User: The target is a TetR family transcriptional regulator C-terminal domain-containing protein from Actinomycetes.

Target sequence: MTYAVLRYVRRNLERQEMLRLLALMAAEASAPDHPAHEWFRDRYERVVTAFTTAVRRDQELGRISNRRHPELIAAALVAMWDGLQLQWLIDPRRDLLAGMSAGLEDLLGDPAVGDRHP

Starting nanobody, numbered sequentially along the chain: EVQLAESGGGLVEPGGSLRLSCAASGRISKNTLFGWGRQAPGKQRELVATILNKDVALYVDSVKGRFTISRDNAKNTVYLQMNSLKPEDTAVYYCNAFKVLAPIIDPESWGQGTQVTVSS

In silico complex, binder last:
Amino acid sequence: MTYAVLRYVRRNLERQEMLRLLALMAAEASAPDHPAHEWFRDRYERVVTAFTTAVRRDQELGRISNRRHPELIAAALVAMWDGLQLQWLIDPRRDLLAGMSAGLEDLLGDPAVGDRHP
Amino acid sequence: EVQLAESGGGLVEPGGSLRLSCAASGRISKNTLFGWGRQAPGKQRELVATILNKDVALYVDSVKGRFTISRDNAKNTVYLQMNSLKPEDTAVYYCNAFKVLAPIIDPESWGQGTQVTVSS
């Protein structure tokens, strides 16, 4: 799972303008009457569900500790990703890939990128 | 896989209008978003517009208020209505398709491009 996430993060580095627009729209869409409100609500539900399924599978395979609920791990992962990505969108000198790698190690306890530590 | 075919480009005077079309086929899902990018000579391809659903679209600042993206779900066709065209809009316009699972953007498919030239 960690490898797949970091691959997506690497691809996101090439799509800064689209990600900036999505972040702006997501903030505006927090208002319930915004035309994109349901779209963003549905998207977050789907992404958290997808990561919950993936975390649960890796817990069953012994790749991730099963001491925490997979739903909570998934929500924290998405929140960390959104937060680090927003910081990178504001200041692209930040190393989004390194930050995500360290955060995934903290959340999952199963490092995707060798010697990186939180 | 998604295949994309653009049409509707051409030569137009400043202040004029064009409507680009993109016929989409192949593996299209509810997570597939469509959009338009453009590439001017000697420059990198840049985003122009993306449609999230029939009522919601994203635009880069340089085209807001002038360009409108829309989609005909029955035909799987995406349109870009370009009004008040400027010489700076001269570029090859590409339709694209990609999946968004926020915060993720998956690899996109691109069409062959259609030339838009704005000059006197």

Model: All structures and binding effects discussed here are computed, not measured.

User: What happens with P103L and I105Q together in the binder's CDR3?

Model: P103 rests on target W81 and makes a backbone hydrogen bond to N12, while I105 lies against target R15, M18 and L19. The pair is expected to hurt, and the mutant has no reliable pose. Lost nonpolar contact or a changed loop shape could be responsible.

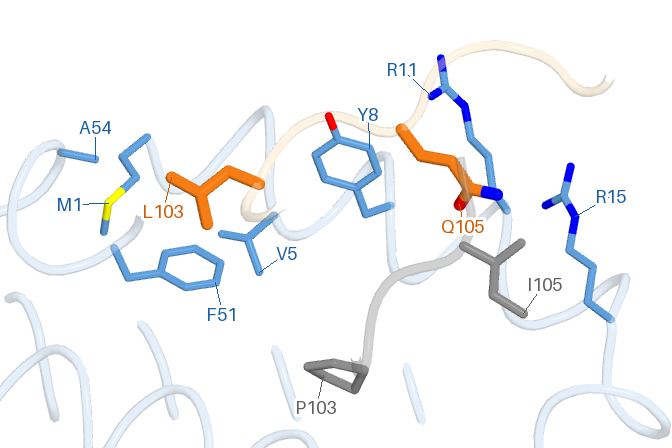
I105Q and P103L are overlaid on the earlier pose near target Y8, R11, R15 and F51, with old side chains gray, new ones orange and target residues blue. Throughout, dashed lines are the polar contacts of just the one model drawn; some don't hold up in repeat predictions, and the text doesn't count them.

User: What about L58A in CDR2?

Model: L58 touches target L21 and M25. Predicted binding is essentially unchanged, so the starting sequence remains the working design. Alanine keeps the M25 contact, and binder L52 picks up target F40, which may offset the loss of L21.

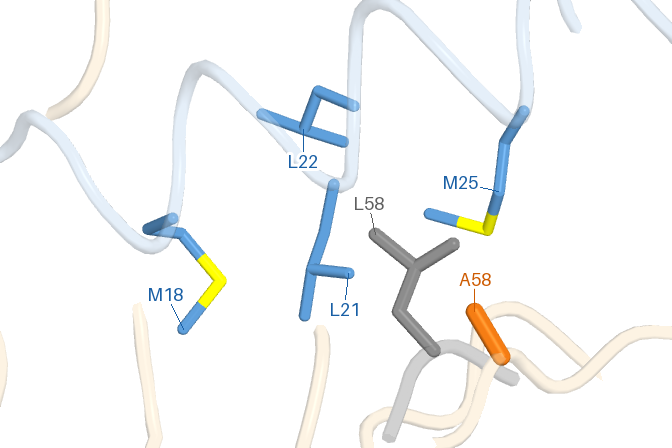
L58A is shown with target M18, L21, L22 and M25.

User: And E108D in CDR3?

Model: E108 forms a salt bridge with target R15. The predicted effect is neutral, and the mutation is not kept. The shorter aspartate makes no lasting target contact, suggesting that the direct bridge is dispensable, at least while the negative charge remains.

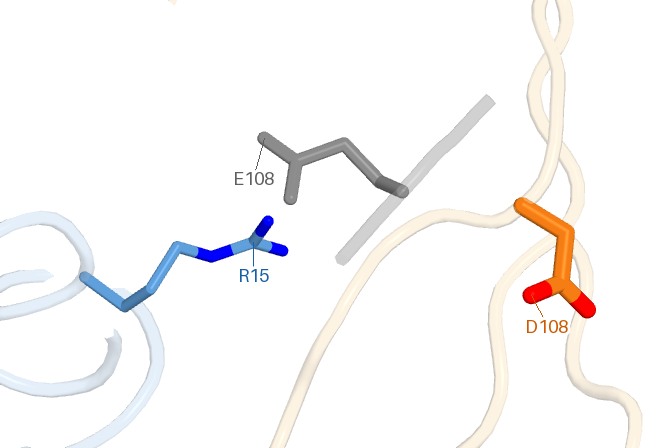
E108D is shown beside target R15.

User: How does L33F in CDR1 fare?

Model: L33 sits against target W39. The mutation is predicted to destabilize the complex, and the binder's placement becomes uncertain. Both side chains are hydrophobic, so the larger, rigid ring may simply fit poorly beside the tryptophan.

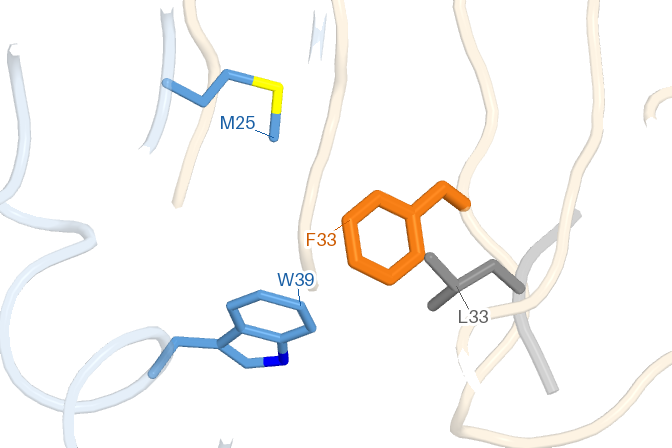
L33F is shown with target M25 and W39.

User: What if L58S is combined with I105G?

Model: Binder L58 covers target L21 and M25, and I105 meets target R15, M18 and L19. Predicted binding is reduced, with no dependable pose. Since position 58 tolerates alanine, losing the isoleucine side chain is the likelier cause, though serine may also contribute.

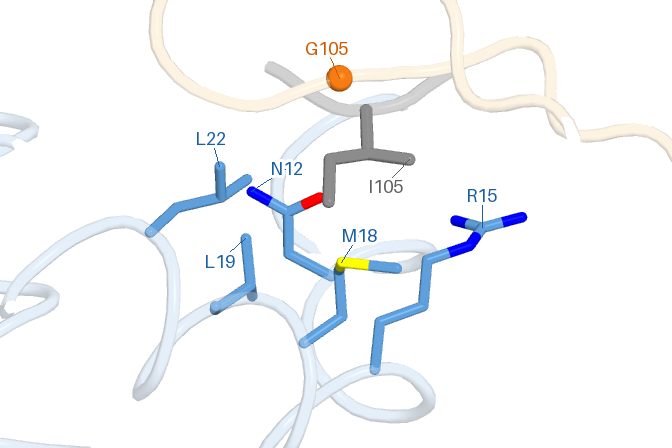
I105G is shown with target R15, M18 and L19.

User: What does I105Q do alone?

Model: It replaces the same isoleucine against target R15, M18 and L19. The predicted effect is negative, and again no convincing pose emerges. This mutation could therefore account for the first mutant's result without P103L. Polar glutamine probably suits the methionine and leucine surface poorly.

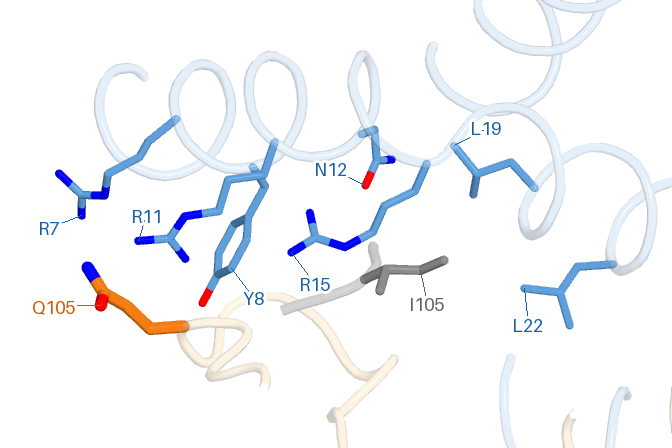
I105Q is overlaid on the earlier pose near target R11, N12, R15 and L19.

User: What about L52S in CDR2?

Model: L52 leans on target W39 and also hydrogen-bonds to it through the backbone. Serine is expected to hurt, and leaves the binding pose unresolved. A small polar side chain presumably cannot cover the aromatic ring as leucine does.

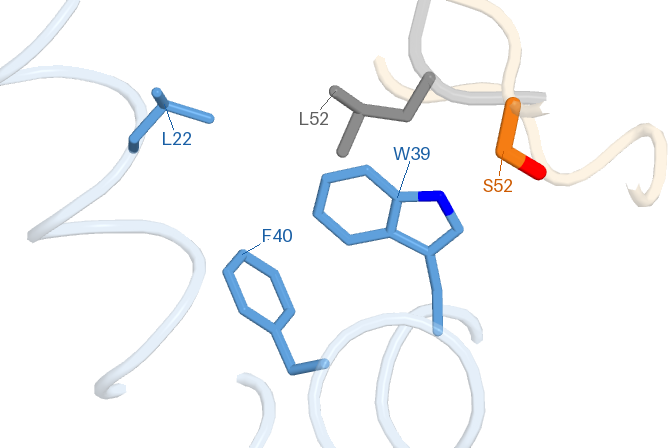
L52S is shown with target L22, W39 and F40.

User: And T50E, also in CDR2?

Model: T50 touches target M18. Predicted binding is reduced, and the mutant cannot be placed with confidence. A longer, charged side chain would plausibly crowd this nonpolar contact and lose favorable interactions with water.

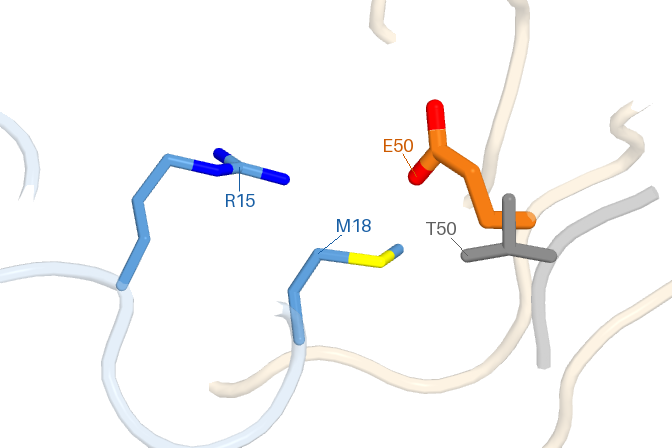
T50E is shown with target R15 and M18.

User: What does P107S do in CDR3?

Model: P107 rests against target R11. The predicted effect is strongly positive, and this mutant becomes the working design. Serine only grazes target R15, so its contacts do not explain the gain. Removing proline's backbone constraint may let the loop settle more comfortably.

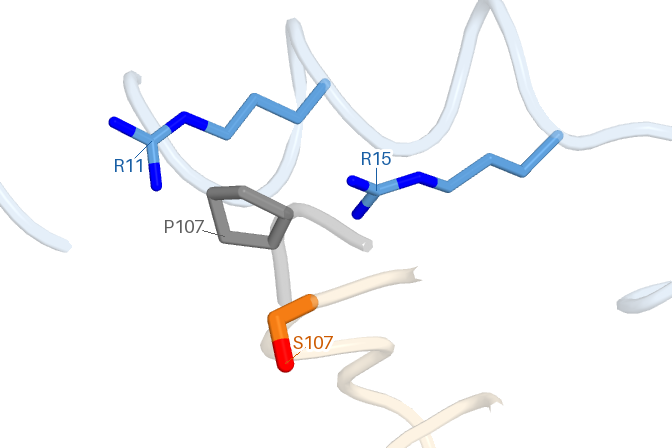
P107S is shown with target R11 and R15.

User: With that in place, what about E108V?

Model: Binder E108 pairs with the positive charge of target R15. The mutation is predicted to destabilize the complex. Valine still touches R15 but carries no charge. Aspartate is tolerated in the starting design without a steady bridge, so what matters may be an acidic group near the arginine.

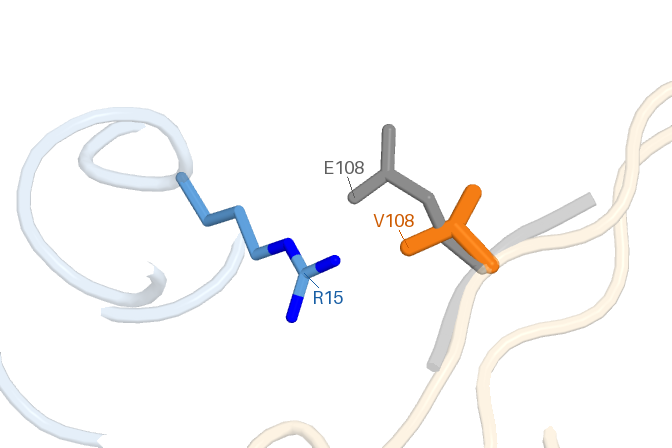
E108V is shown beside target R15.

User: How does A102P in CDR3 compare?

Model: A102 only brushes target Y44 and V47. Proline is expected to help, and joins the working design. It nestles against target L22, W39 and R43, with a backbone hydrogen bond to R43. Binder N31 loses its hydrogen bond to R43, and binder V100 its contact with L22. The ring probably fills this space better and may steady the loop.

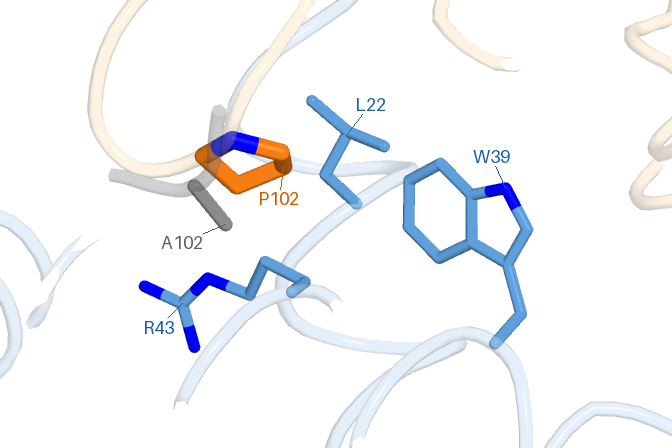
A102P is shown with target L22, W39 and R43.

User: What about F98L with D106N, both in CDR3?

Model: F98 contacts target M18, while D106 hydrogen-bonds to target Y8 and, through the backbone, to R11. Together their predicted effect is negative. L98 still reaches M18 and N106 keeps the Y8 bond, but the R11 bond disappears. Binder I105 also loses M18 and a backbone bond to target R15, although I104 gains target V47. The loop seems to shift, whether from lost bulk at 98, lost charge at 106 or both.

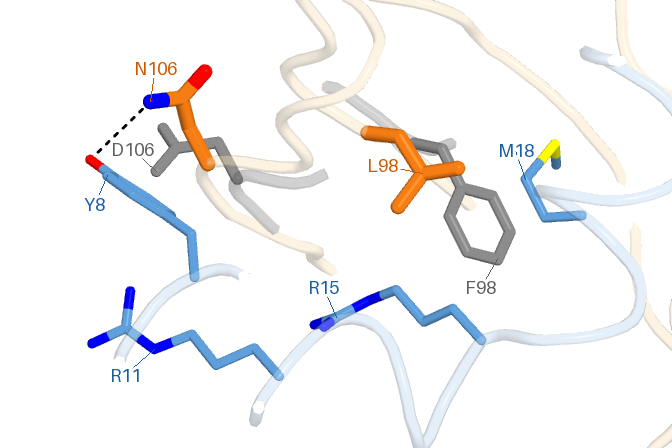
D106N and F98L are shown with target Y8, R11, R15 and M18.

User: And K30D in CDR1 with K54V in CDR2?

Model: K30 sits near the like charge of target R46, and K54 has no consistent target contact. Predicted binding is improved, and both mutations enter the working design. D30 forms salt bridges with target R43 and R46, plus a backbone hydrogen bond to R43. Binder N31 regains R43 and V100 regains L22, while V54 stays clear of the target. Turning repulsion into attraction is the likely reason, though neither mutation is assessed alone.

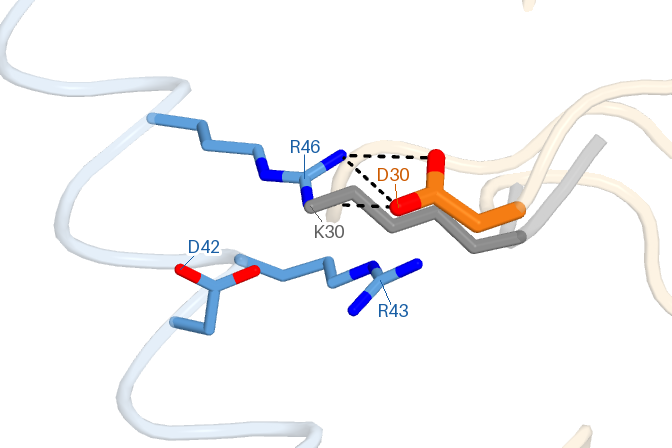
K30D is shown with target D42, R43 and R46.

User: What happens with D106E?

Model: Binder D106 has its hydrogen bonds to target Y8 and R11. Predicted binding is about the same, and the working design keeps aspartate. Glutamate touches both residues only lightly, so those exact bonds appear dispensable. Its retained charge near R11 may be enough.

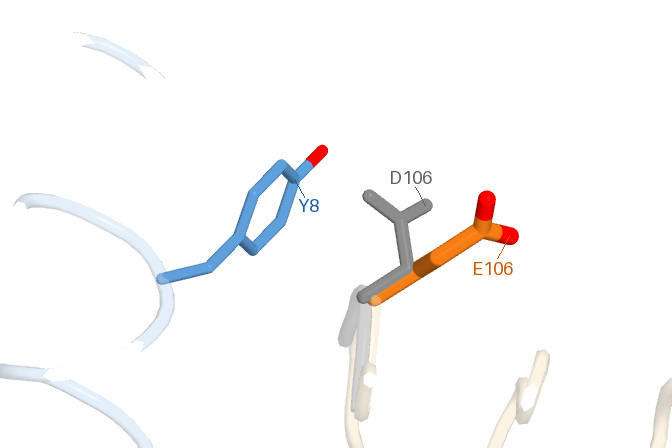
D106E is shown beside target Y8.

User: What about D30R together with L101W in CDR3?

Model: Binder D30 bridges target R43 and R46, and L101 lies along target R43, R46 and V47. This combination is expected to hurt. R30 makes backbone hydrogen bonds to target W39 and R43 but brings positive charge beside both arginines, and binder N31 loses its bond to R46. W101 keeps the leucine's partners. Repulsion is the likelier cause, although tryptophan's bulk cannot be excluded.

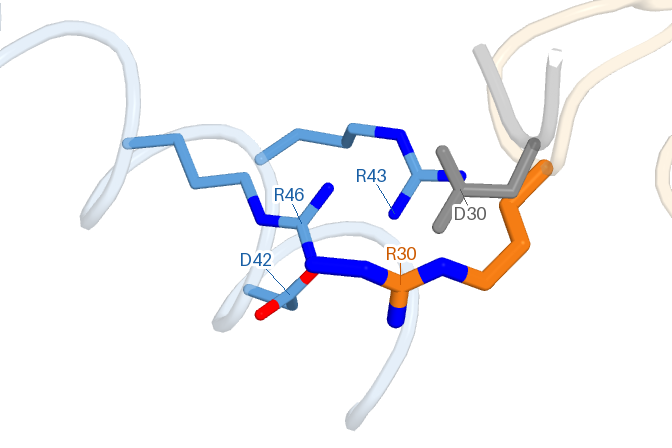
D30R is shown with target D42, R43 and R46.

User: And L52D?

Model: In the working design, L52 lies against target M25 and W39. The mutation is predicted to destabilize the complex. Aspartate gives up both contacts and just skims target A36. Binder T50 now reaches target M25, N53 hydrogen-bonds to W39 and V54 touches A36, evidently without compensating. As with serine, the result points to a need for hydrophobic bulk here.

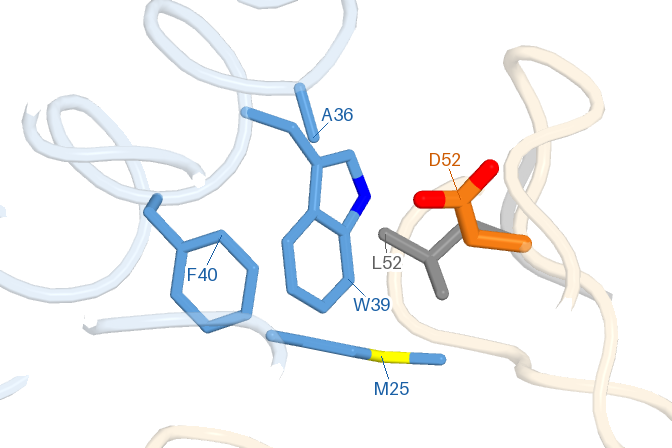
L52D is shown with target M25, A36, W39 and F40.

User: Which design is best overall?

Model: The working design with K30D, K54V, A102P and P107S. Its predicted binding is greatly improved over the start, and its interface is modelled with confidence.

Its sequence is: EVQLAESGGGLVEPGGSLRLSCAASGRISDNTLFGWGRQAPGKQRELVATILNVDVALYVDSVKGRFTISRDNAKNTVYLQMNSLKPEDTAVYYCNAFKVLPPIIDSESWGQGTQVTVSS

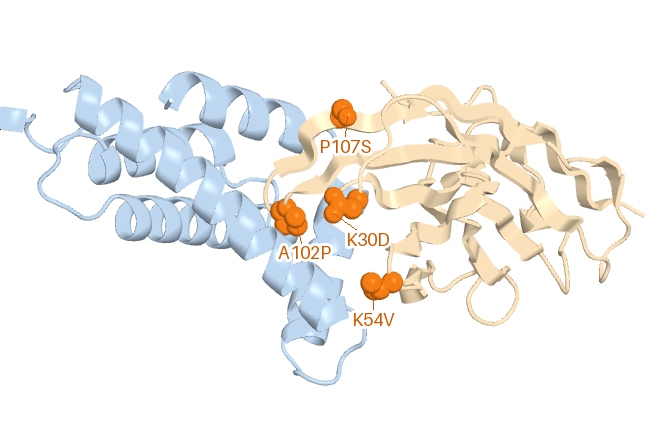
The whole final complex is shown with the target pale blue, the binder pale orange and side chains that differ from the start as orange spheres.

User: What does this target want from a binder?

Model: The predictions favor hydrophobic side chains of the right size against its helices. These include binder I105 on target M18 and L19, L52 on M25 and W39, and L33 on W39. Binder P103 and I104 cover target W81, with I104 also reaching Y8 and F51, though neither is varied alone. In CDR3, proline is favored at 102, against target W39 and R43, whereas serine is much preferred to proline at 107.

Near the target's arginines, the predictions lean toward acidic residues: binder 30 by R43 and R46, 108 by R15 and, less certainly, 106 by R11. Aspartate and glutamate both serve at 106 and 108, and position 58 tolerates alanine.

They disfavor glutamine at binder 105, serine or aspartate at 52, phenylalanine at 33, glutamate at 50 and valine at 108. Glycine at 105 and positive charge at 30 also look unfavorable, on the evidence of paired mutations.